# Designing a minibinder against the molybdopterin synthase sulfur carrier subunit

Our target was the molybdopterin synthase sulfur carrier subunit.

Target sequence: MNVRYFAAARAAAGVDEERFELPAGSTVESLLAAVLDVERPGPPAGTPPLDRILARSSFLLNEVAVRDRTTVLAAGDVVDVLPPFAGG

Starting binder: SEALKRLMRESLAAYLRVKDPVFDGHFAQFGQADVDAMSPQEEADAMEILRPALRYLQRRLAQ

The two are predicted to dock like this:
């Protein structure tokens, strides 16, 4: 499965997109844990750490809103990370 | 910033018709949104988020 990062999530992750290989039966929650386990150089100045961004973000699974993080993922799935924007 | 204002209006209109709770947090700020006070980076980030959100919302409306 692939994760696509937008805005502050892209800045904190340091990449636009990442590929993950997770066991059968893995969930959105499992994927987010794997995202946080990746060793990264650290966020740029002024960017919150990725764990804080993910906690406030919405997610699309194959361009459909994820309502429940226990949703099971498939190998070809794409998850979009949409953080809230900073207007407030 | 005019592009952002248009995108926000379109996204809000689509959001209000779809009413998907997943995006409640993103759109809660629109009632008090101060677009004119946003920095260029904040505007770019908002547009980057709003485009995929609007695409999803438009797909919901087409279904």
């Amino acid at each position: 499965m692939n994760v696509r990062y937008f805005a502050a999530a892209r800045a904190a992750a340091g990449v636009d997109e990442e590929r993950f290989e997770l066991p059968a039966g893995s969930t959105v929650e499992s994927l987010l844990a794997a995202v946080l386990d990746v060793e990264r150089p650290g966020p740029p100045a002024g960017t919150p750490p990725l764990d804080r961004i993910l906690a406030r973000s919405s997610f699309l699974l194959n361009e459909v809103a994820v309502r429940d993080r226990t949703t099971v993922l498939a190998a070809g799935d794409v998850v979009d990370v949409l953080p809230p924007f900073a207007g407030g | 910033s005019e592009a952002l204002k248009r995108l926000m209006r379109e996204s809000l209109a689509a959001y209000l018709r779809v009413k998907d709770p997943v995006f409640d947090g993103h759109f809660a700020q629109f009632g008090q949104a101060d677009v004119d006070a946003m920095s260029p980076q904040e505007e770019a980030d908002a547009m980057e988020i709003l485009r995929p959100a609007l695409r999803y919302l438009q797909r919901r409306l087409a279904q």

Every structure and effect here came from a model's assessment of the interface, not from measurement.

## Around the target's Phe85 and Ala7

The first mutant put tryptophan in place of the binder's Ile49 and lysine in place of its Arg59, both in helix 3, and it underperformed the start in silico. Ile49 had rested against the target's Ala7, Pro83 and Phe85, while Arg59 had formed a salt bridge with target Glu63. The model could not place this mutant reliably, so there were no new contacts to explain the result.

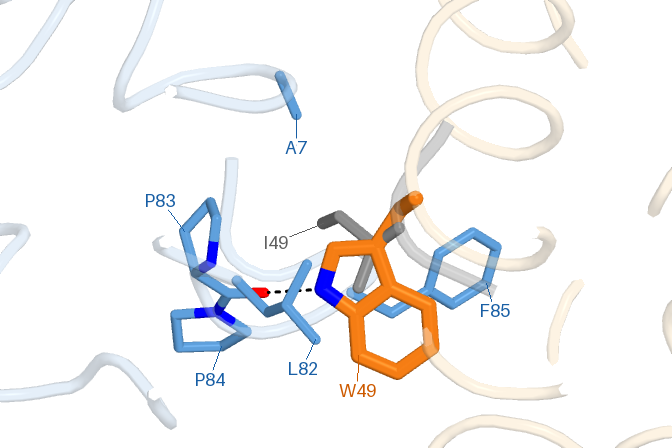
Tryptophan (orange) in place of Ile49 (gray), with target Ala7, Pro83 and Phe85 among the residues in blue. Here and below, any dashes link polar atoms that lie close in one sampled model; only those that persist from model to model count as bonds in the text.

With threonine in place of Ala46 and valine in place of Ile49, predicted affinity was higher, and this became the best design so far. Thr46 touched the target's Phe85, as alanine had. Val49 still met target Pro83 and Phe85 but no longer reached Ala7. Redistributing bulk may have improved the fit, though we cannot credit either mutation alone.

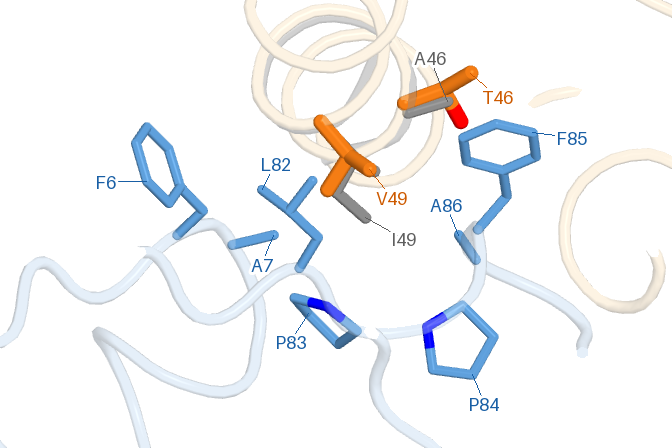
Threonine in place of Ala46 and valine in place of Ile49, with target Ala7, Pro83 and Phe85.

Arginine in place of Thr46 left predicted affinity about level, so threonine stayed. Both lay against the target's Phe85, arginine presumably using the hydrocarbon stretch of its side chain.

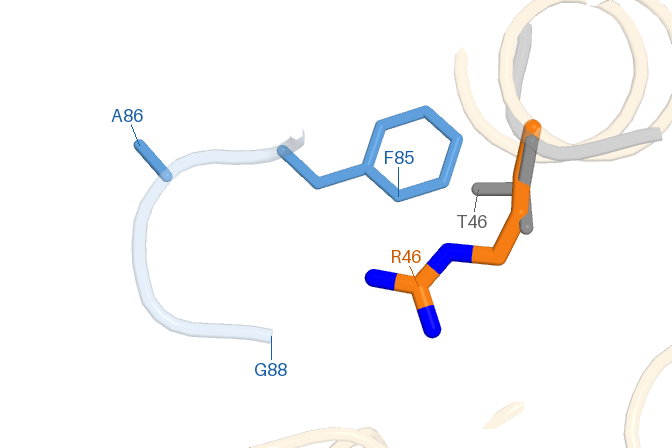
Arginine in place of Thr46, with target Phe85, Ala86 and Gly88.

Next came methionine in place of Ala33, which made the design far more likely to bind, by the model, and was carried forward. From this binder loop, alanine had made no lasting contact, whereas methionine reached the target's Phe85. The binder's Gln29 also settled against that residue and hydrogen-bonded to its backbone, although binder His26 let go of target Pro84. The long, flexible, nonpolar side chain probably helped enclose the aromatic ring.

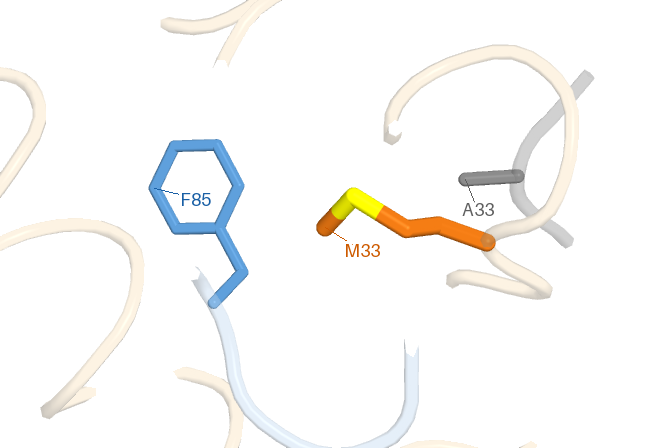
Methionine in place of Ala33, with target Phe85.

Alanine in place of Asp45 performed much like the best design so far in silico and was not kept. This helix 3 position went from touching the target's Ala7 to merely grazing it, suggesting that the contact contributed little.

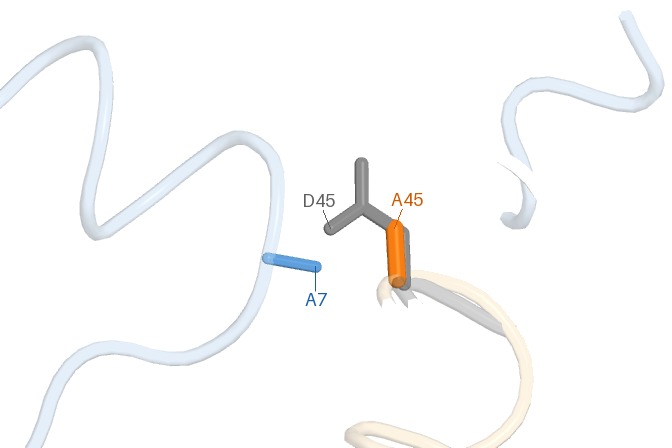
Alanine in place of Asp45, with target Ala7.

With glutamate in place of Gln29, in helix 2, predicted affinity was much lower. The hydrogen bond to the backbone of target Phe85 disappeared, leaving only glancing contact with that residue and the neighbouring Pro84. Glutamine's amide can donate a hydrogen bond, which the similarly shaped but charged glutamate cannot, and that plausibly explained the drop.

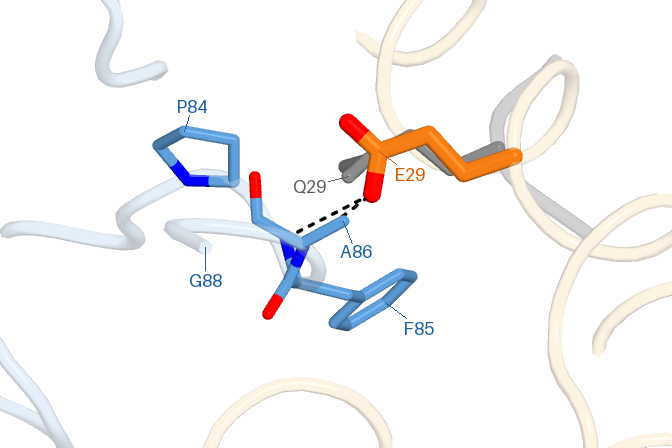
Glutamate in place of Gln29, with target Pro84, Phe85 and Ala86.

Glutamine in place of Glu43 made binding about as likely as before, by the model, and was left behind. Neither side chain steadily engaged the target from this spot on helix 3, so the charge seemed unimportant.

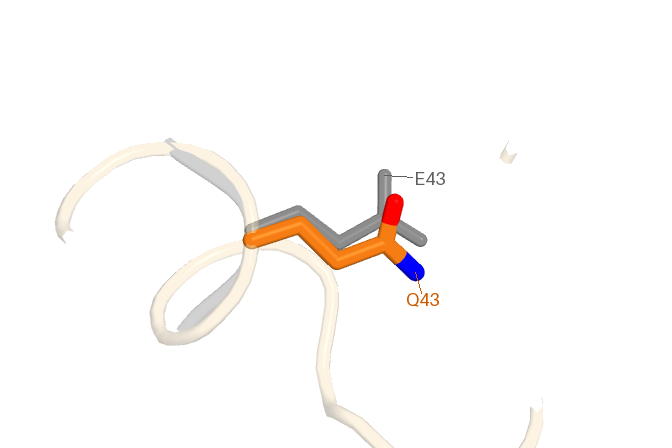
Glutamine in place of Glu43, with no target residue near enough to draw.

## Helix 2 and the target's C-terminal stretch

The mutant with glycine in place of Phe30 underperformed the best design so far by a wide margin in silico. Phe30 had leaned on the target's Phe85, and glycine had no side chain to offer. Binder Gln29 lost its hold on that residue too, and binder Phe23 left target Leu60. New contacts, from binder Phe27 to target Phe85 and binder His26 to target Pro84, did not compensate. Glycine may also have loosened helix 2.

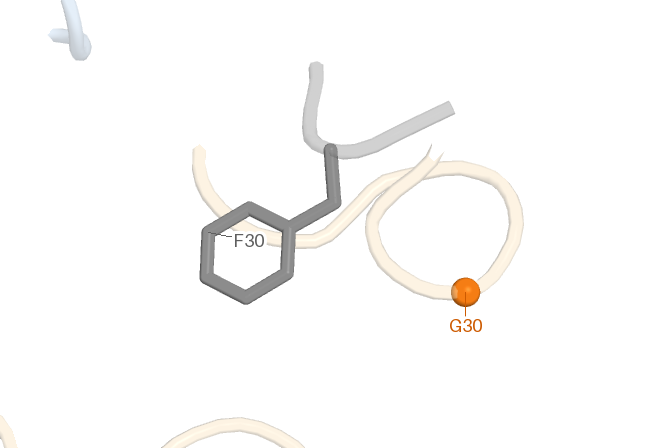
Glycine in place of Phe30, with the old binder overlaid on the new pose and no target residue close enough to show.

Tryptophan in place of Phe30 gave a far lower predicted affinity as well. It still touched the target's Phe85, and binder His26 even gained a hydrogen bond to target Ser58, while binder Phe23 again left target Leu60. Perhaps the larger double ring shifted how the binder sat, but the contacts alone did not explain so large a loss.

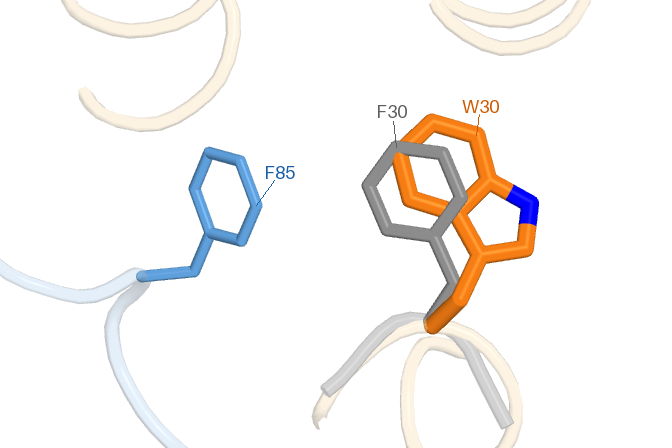
Tryptophan in place of Phe30, with target Phe85.

Tyrosine in place of His26, together with methionine in place of Glu48, made binding much less likely, by the model. His26 had hydrogen-bonded to the target's backbone at Leu82 and Pro83, and tyrosine kept only the second bond. On helix 3, Met48 lay against target Phe6 and Arg10 but lacked glutamate's salt bridge to that arginine and its hydrogen bond to the backbone of target Ala7. Packing apparently could not replace these polar links, though either mutation might have dominated.

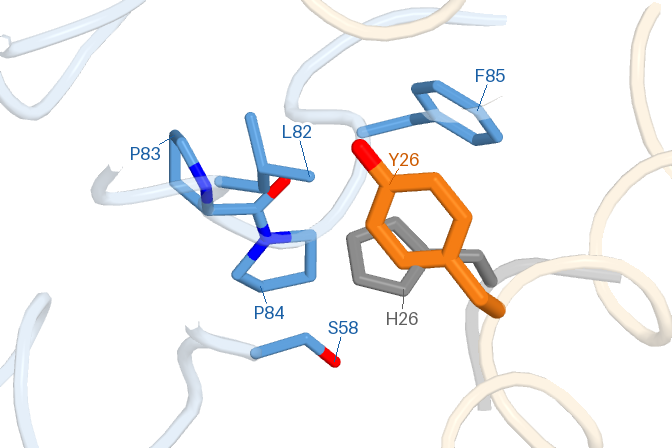
Tyrosine in place of His26, with target Ser58, Leu82, Pro83 and Phe85.

With tyrosine in place of Phe30, predicted affinity hardly moved, and phenylalanine stayed. The ring still met the target's Phe85, and binder Gln29 added a contact with target Pro84. Taken with glycine and tryptophan, this suggested a space suited to one six-membered ring, with or without a hydroxyl.

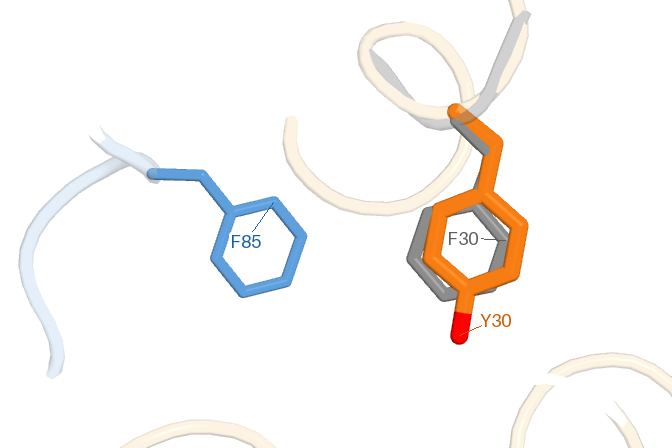
Tyrosine in place of Phe30, with target Phe85.

## The target's Leu82 and the edges of the site

Isoleucine in place of Ala53 outperformed the best design so far in silico and was carried forward. From helix 3, alanine had only brushed the target's Leu82, whereas isoleucine nestled against it. The binder's Phe23 also gained contacts with target Ser58 and Ala65. The larger hydrophobic side chain most likely filled a gap beside the leucine.

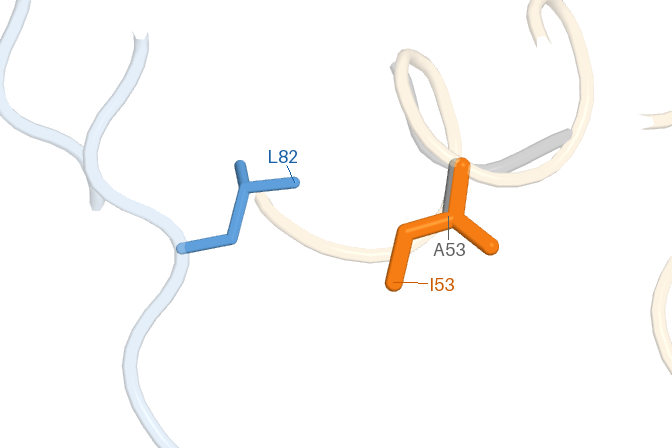
Isoleucine in place of Ala53, with target Leu82.

Glutamate in place of Asp45 brought no real change in predicted affinity and was not adopted. The longer acid touched the target's Ala7 just as aspartate had. As with alanine earlier, the position appeared tolerant.

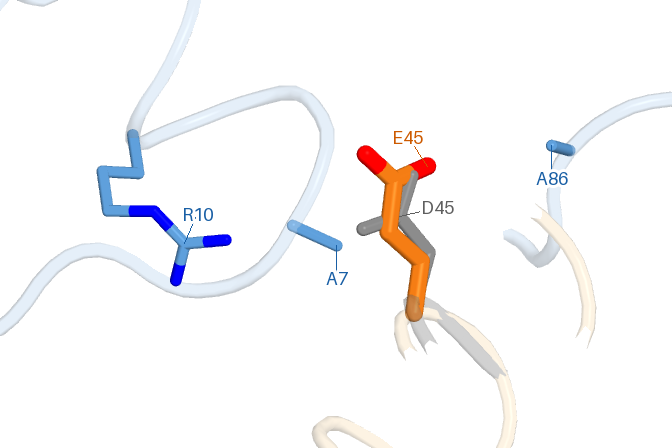
Glutamate in place of Asp45, with target Ala7, Arg10 and Ala86.

Tyrosine in place of the binder's Lys5 came out about even in silico, so lysine remained. Neither residue made stable contact with the target from helix 1. Elsewhere, binder Arg59 stopped packing against target Glu63, at no evident cost.

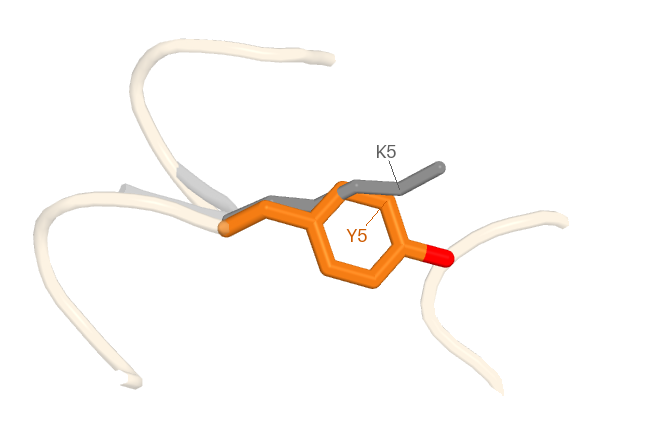
Tyrosine in place of Lys5, with no target residue within drawing range.

With leucine in place of Met33, the design was about equally likely to bind, by the model, and methionine was retained. Both reached the target's Phe85, so what counted was probably a sizeable nonpolar side chain rather than the sulfur.

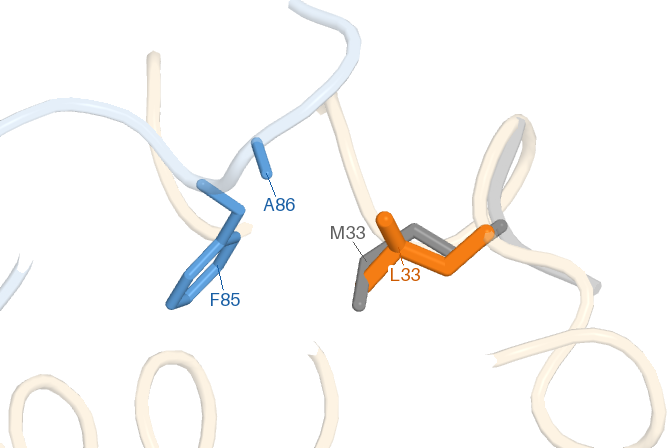
Leucine in place of Met33, with target Phe85 and Ala86.

## The loop before helix 2 and the face of helix 3

Tryptophan in place of Val22, paired with valine in place of Ile53, lowered predicted affinity sharply. Trp22 spread across the target's Ser58, Ala65, Val66 and Arg67 but lacked Val22's backbone hydrogen bond to that serine. Next door, binder Phe23 lost target Ser58, Leu60 and Ala65. Meanwhile Val53 scarcely reached target Leu82, although binder Val49 now touched it. A displaced loop, a reopened gap or both could have been responsible.

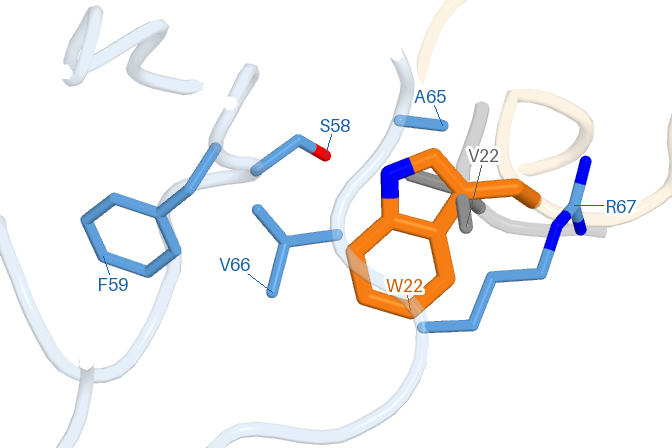
Tryptophan in place of Val22, with target Ser58, Ala65, Val66 and Arg67.

Valine in place of Thr46 roughly matched the best design so far in silico and was set aside. These similarly shaped residues both met the target's Phe85, so the hydroxyl seemed dispensable. Notice that binder Phe23 lost target Leu60 here too, which argued against blaming the earlier drops on that contact alone.

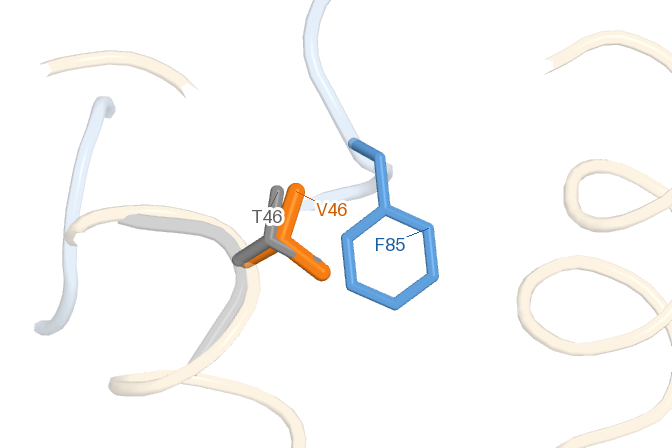
Valine in place of Thr46, with target Phe85.

Asparagine in place of Phe23 left the design less likely to bind, by the model. The ring had spanned the target's Ser58, Leu60, Ala65 and Leu82, and asparagine held on to none of them. Binder Val22 also lost its backbone hydrogen bond to target Ser58. A small polar residue seemed poorly suited to this largely hydrophobic patch.

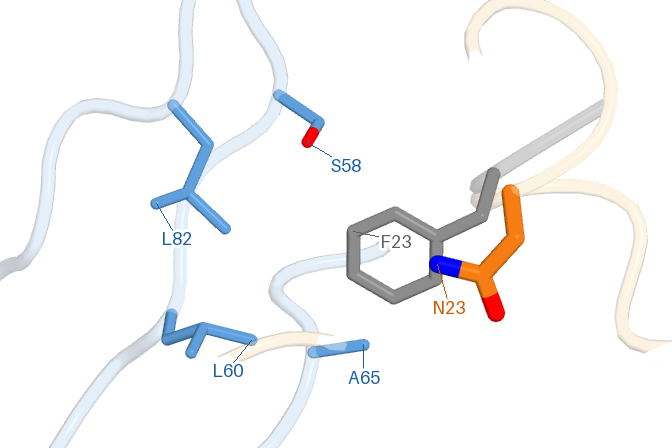
Asparagine in place of Phe23, with target Ser58, Leu60, Ala65 and Leu82.

The mutant with glutamine in place of Asp20 and tryptophan in place of Glu48 underperformed in silico. The new residues still touched the target's Arg67 and Arg10, respectively, but both salt bridges were gone, as was the hydrogen bond to the backbone of target Ala7. In the binder's loop, Val22 lost its bond to target Ser58, and Phe23 slipped off target Leu60 and Leu82. Lost charge pairing was a plausible cause, though neither mutation was tested alone.

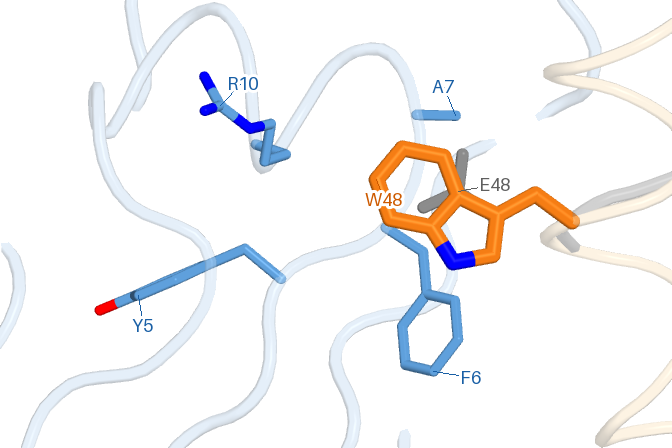
Tryptophan in place of Glu48, with target Phe6, Ala7 and Arg10.

## The whole interface

The best design overall carried threonine in place of Ala46, valine in place of Ile49, methionine in place of Ala33 and isoleucine in place of Ala53. Its interface was confidently modelled, and its predicted affinity was far higher than the start's.

Final binder: SEALKRLMRESLAAYLRVKDPVFDGHFAQFGQMDVDAMSPQEEADTMEVLRPILRYLQRRLAQ

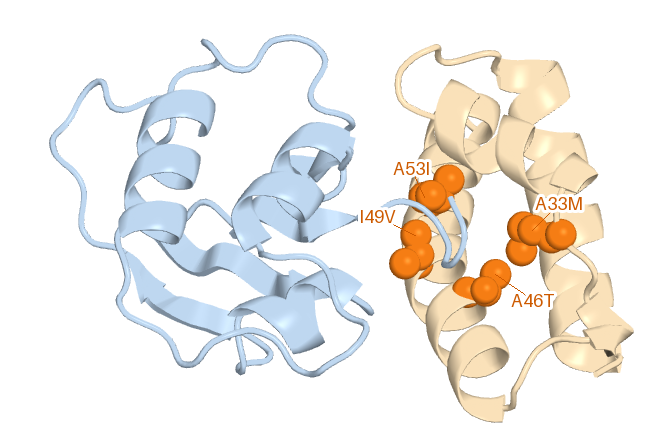
The final complex, with the target pale blue, the binder pale orange and side chains that differ from the start as orange spheres.

So what did this target want from a binder? The predictions favored surrounding its Phe85 with phenylalanine or tyrosine at binder position 30, methionine or leucine at 33, and a hydrogen-bonding glutamine at 29. They also favored hydrophobic cover for the target's Leu82, from the binder's Phe23 and Ile53.

With less certainty, because the mutations came in pairs, they favored valine at binder positions 22 and 49, histidine at 26 to bond with the target's backbone, and acids at 20 and 48 facing target Arg67 and Arg10. Binder positions 5, 43, 45 and 46 tolerated the alternatives tried.

The predictions argued against glutamate at binder position 29, glycine or tryptophan at 30, and a small polar residue at 23. Added bulk was favored where alanine had fallen short of a hydrophobic partner, whereas every mutant that put tryptophan at a position already touching the target underperformed in silico.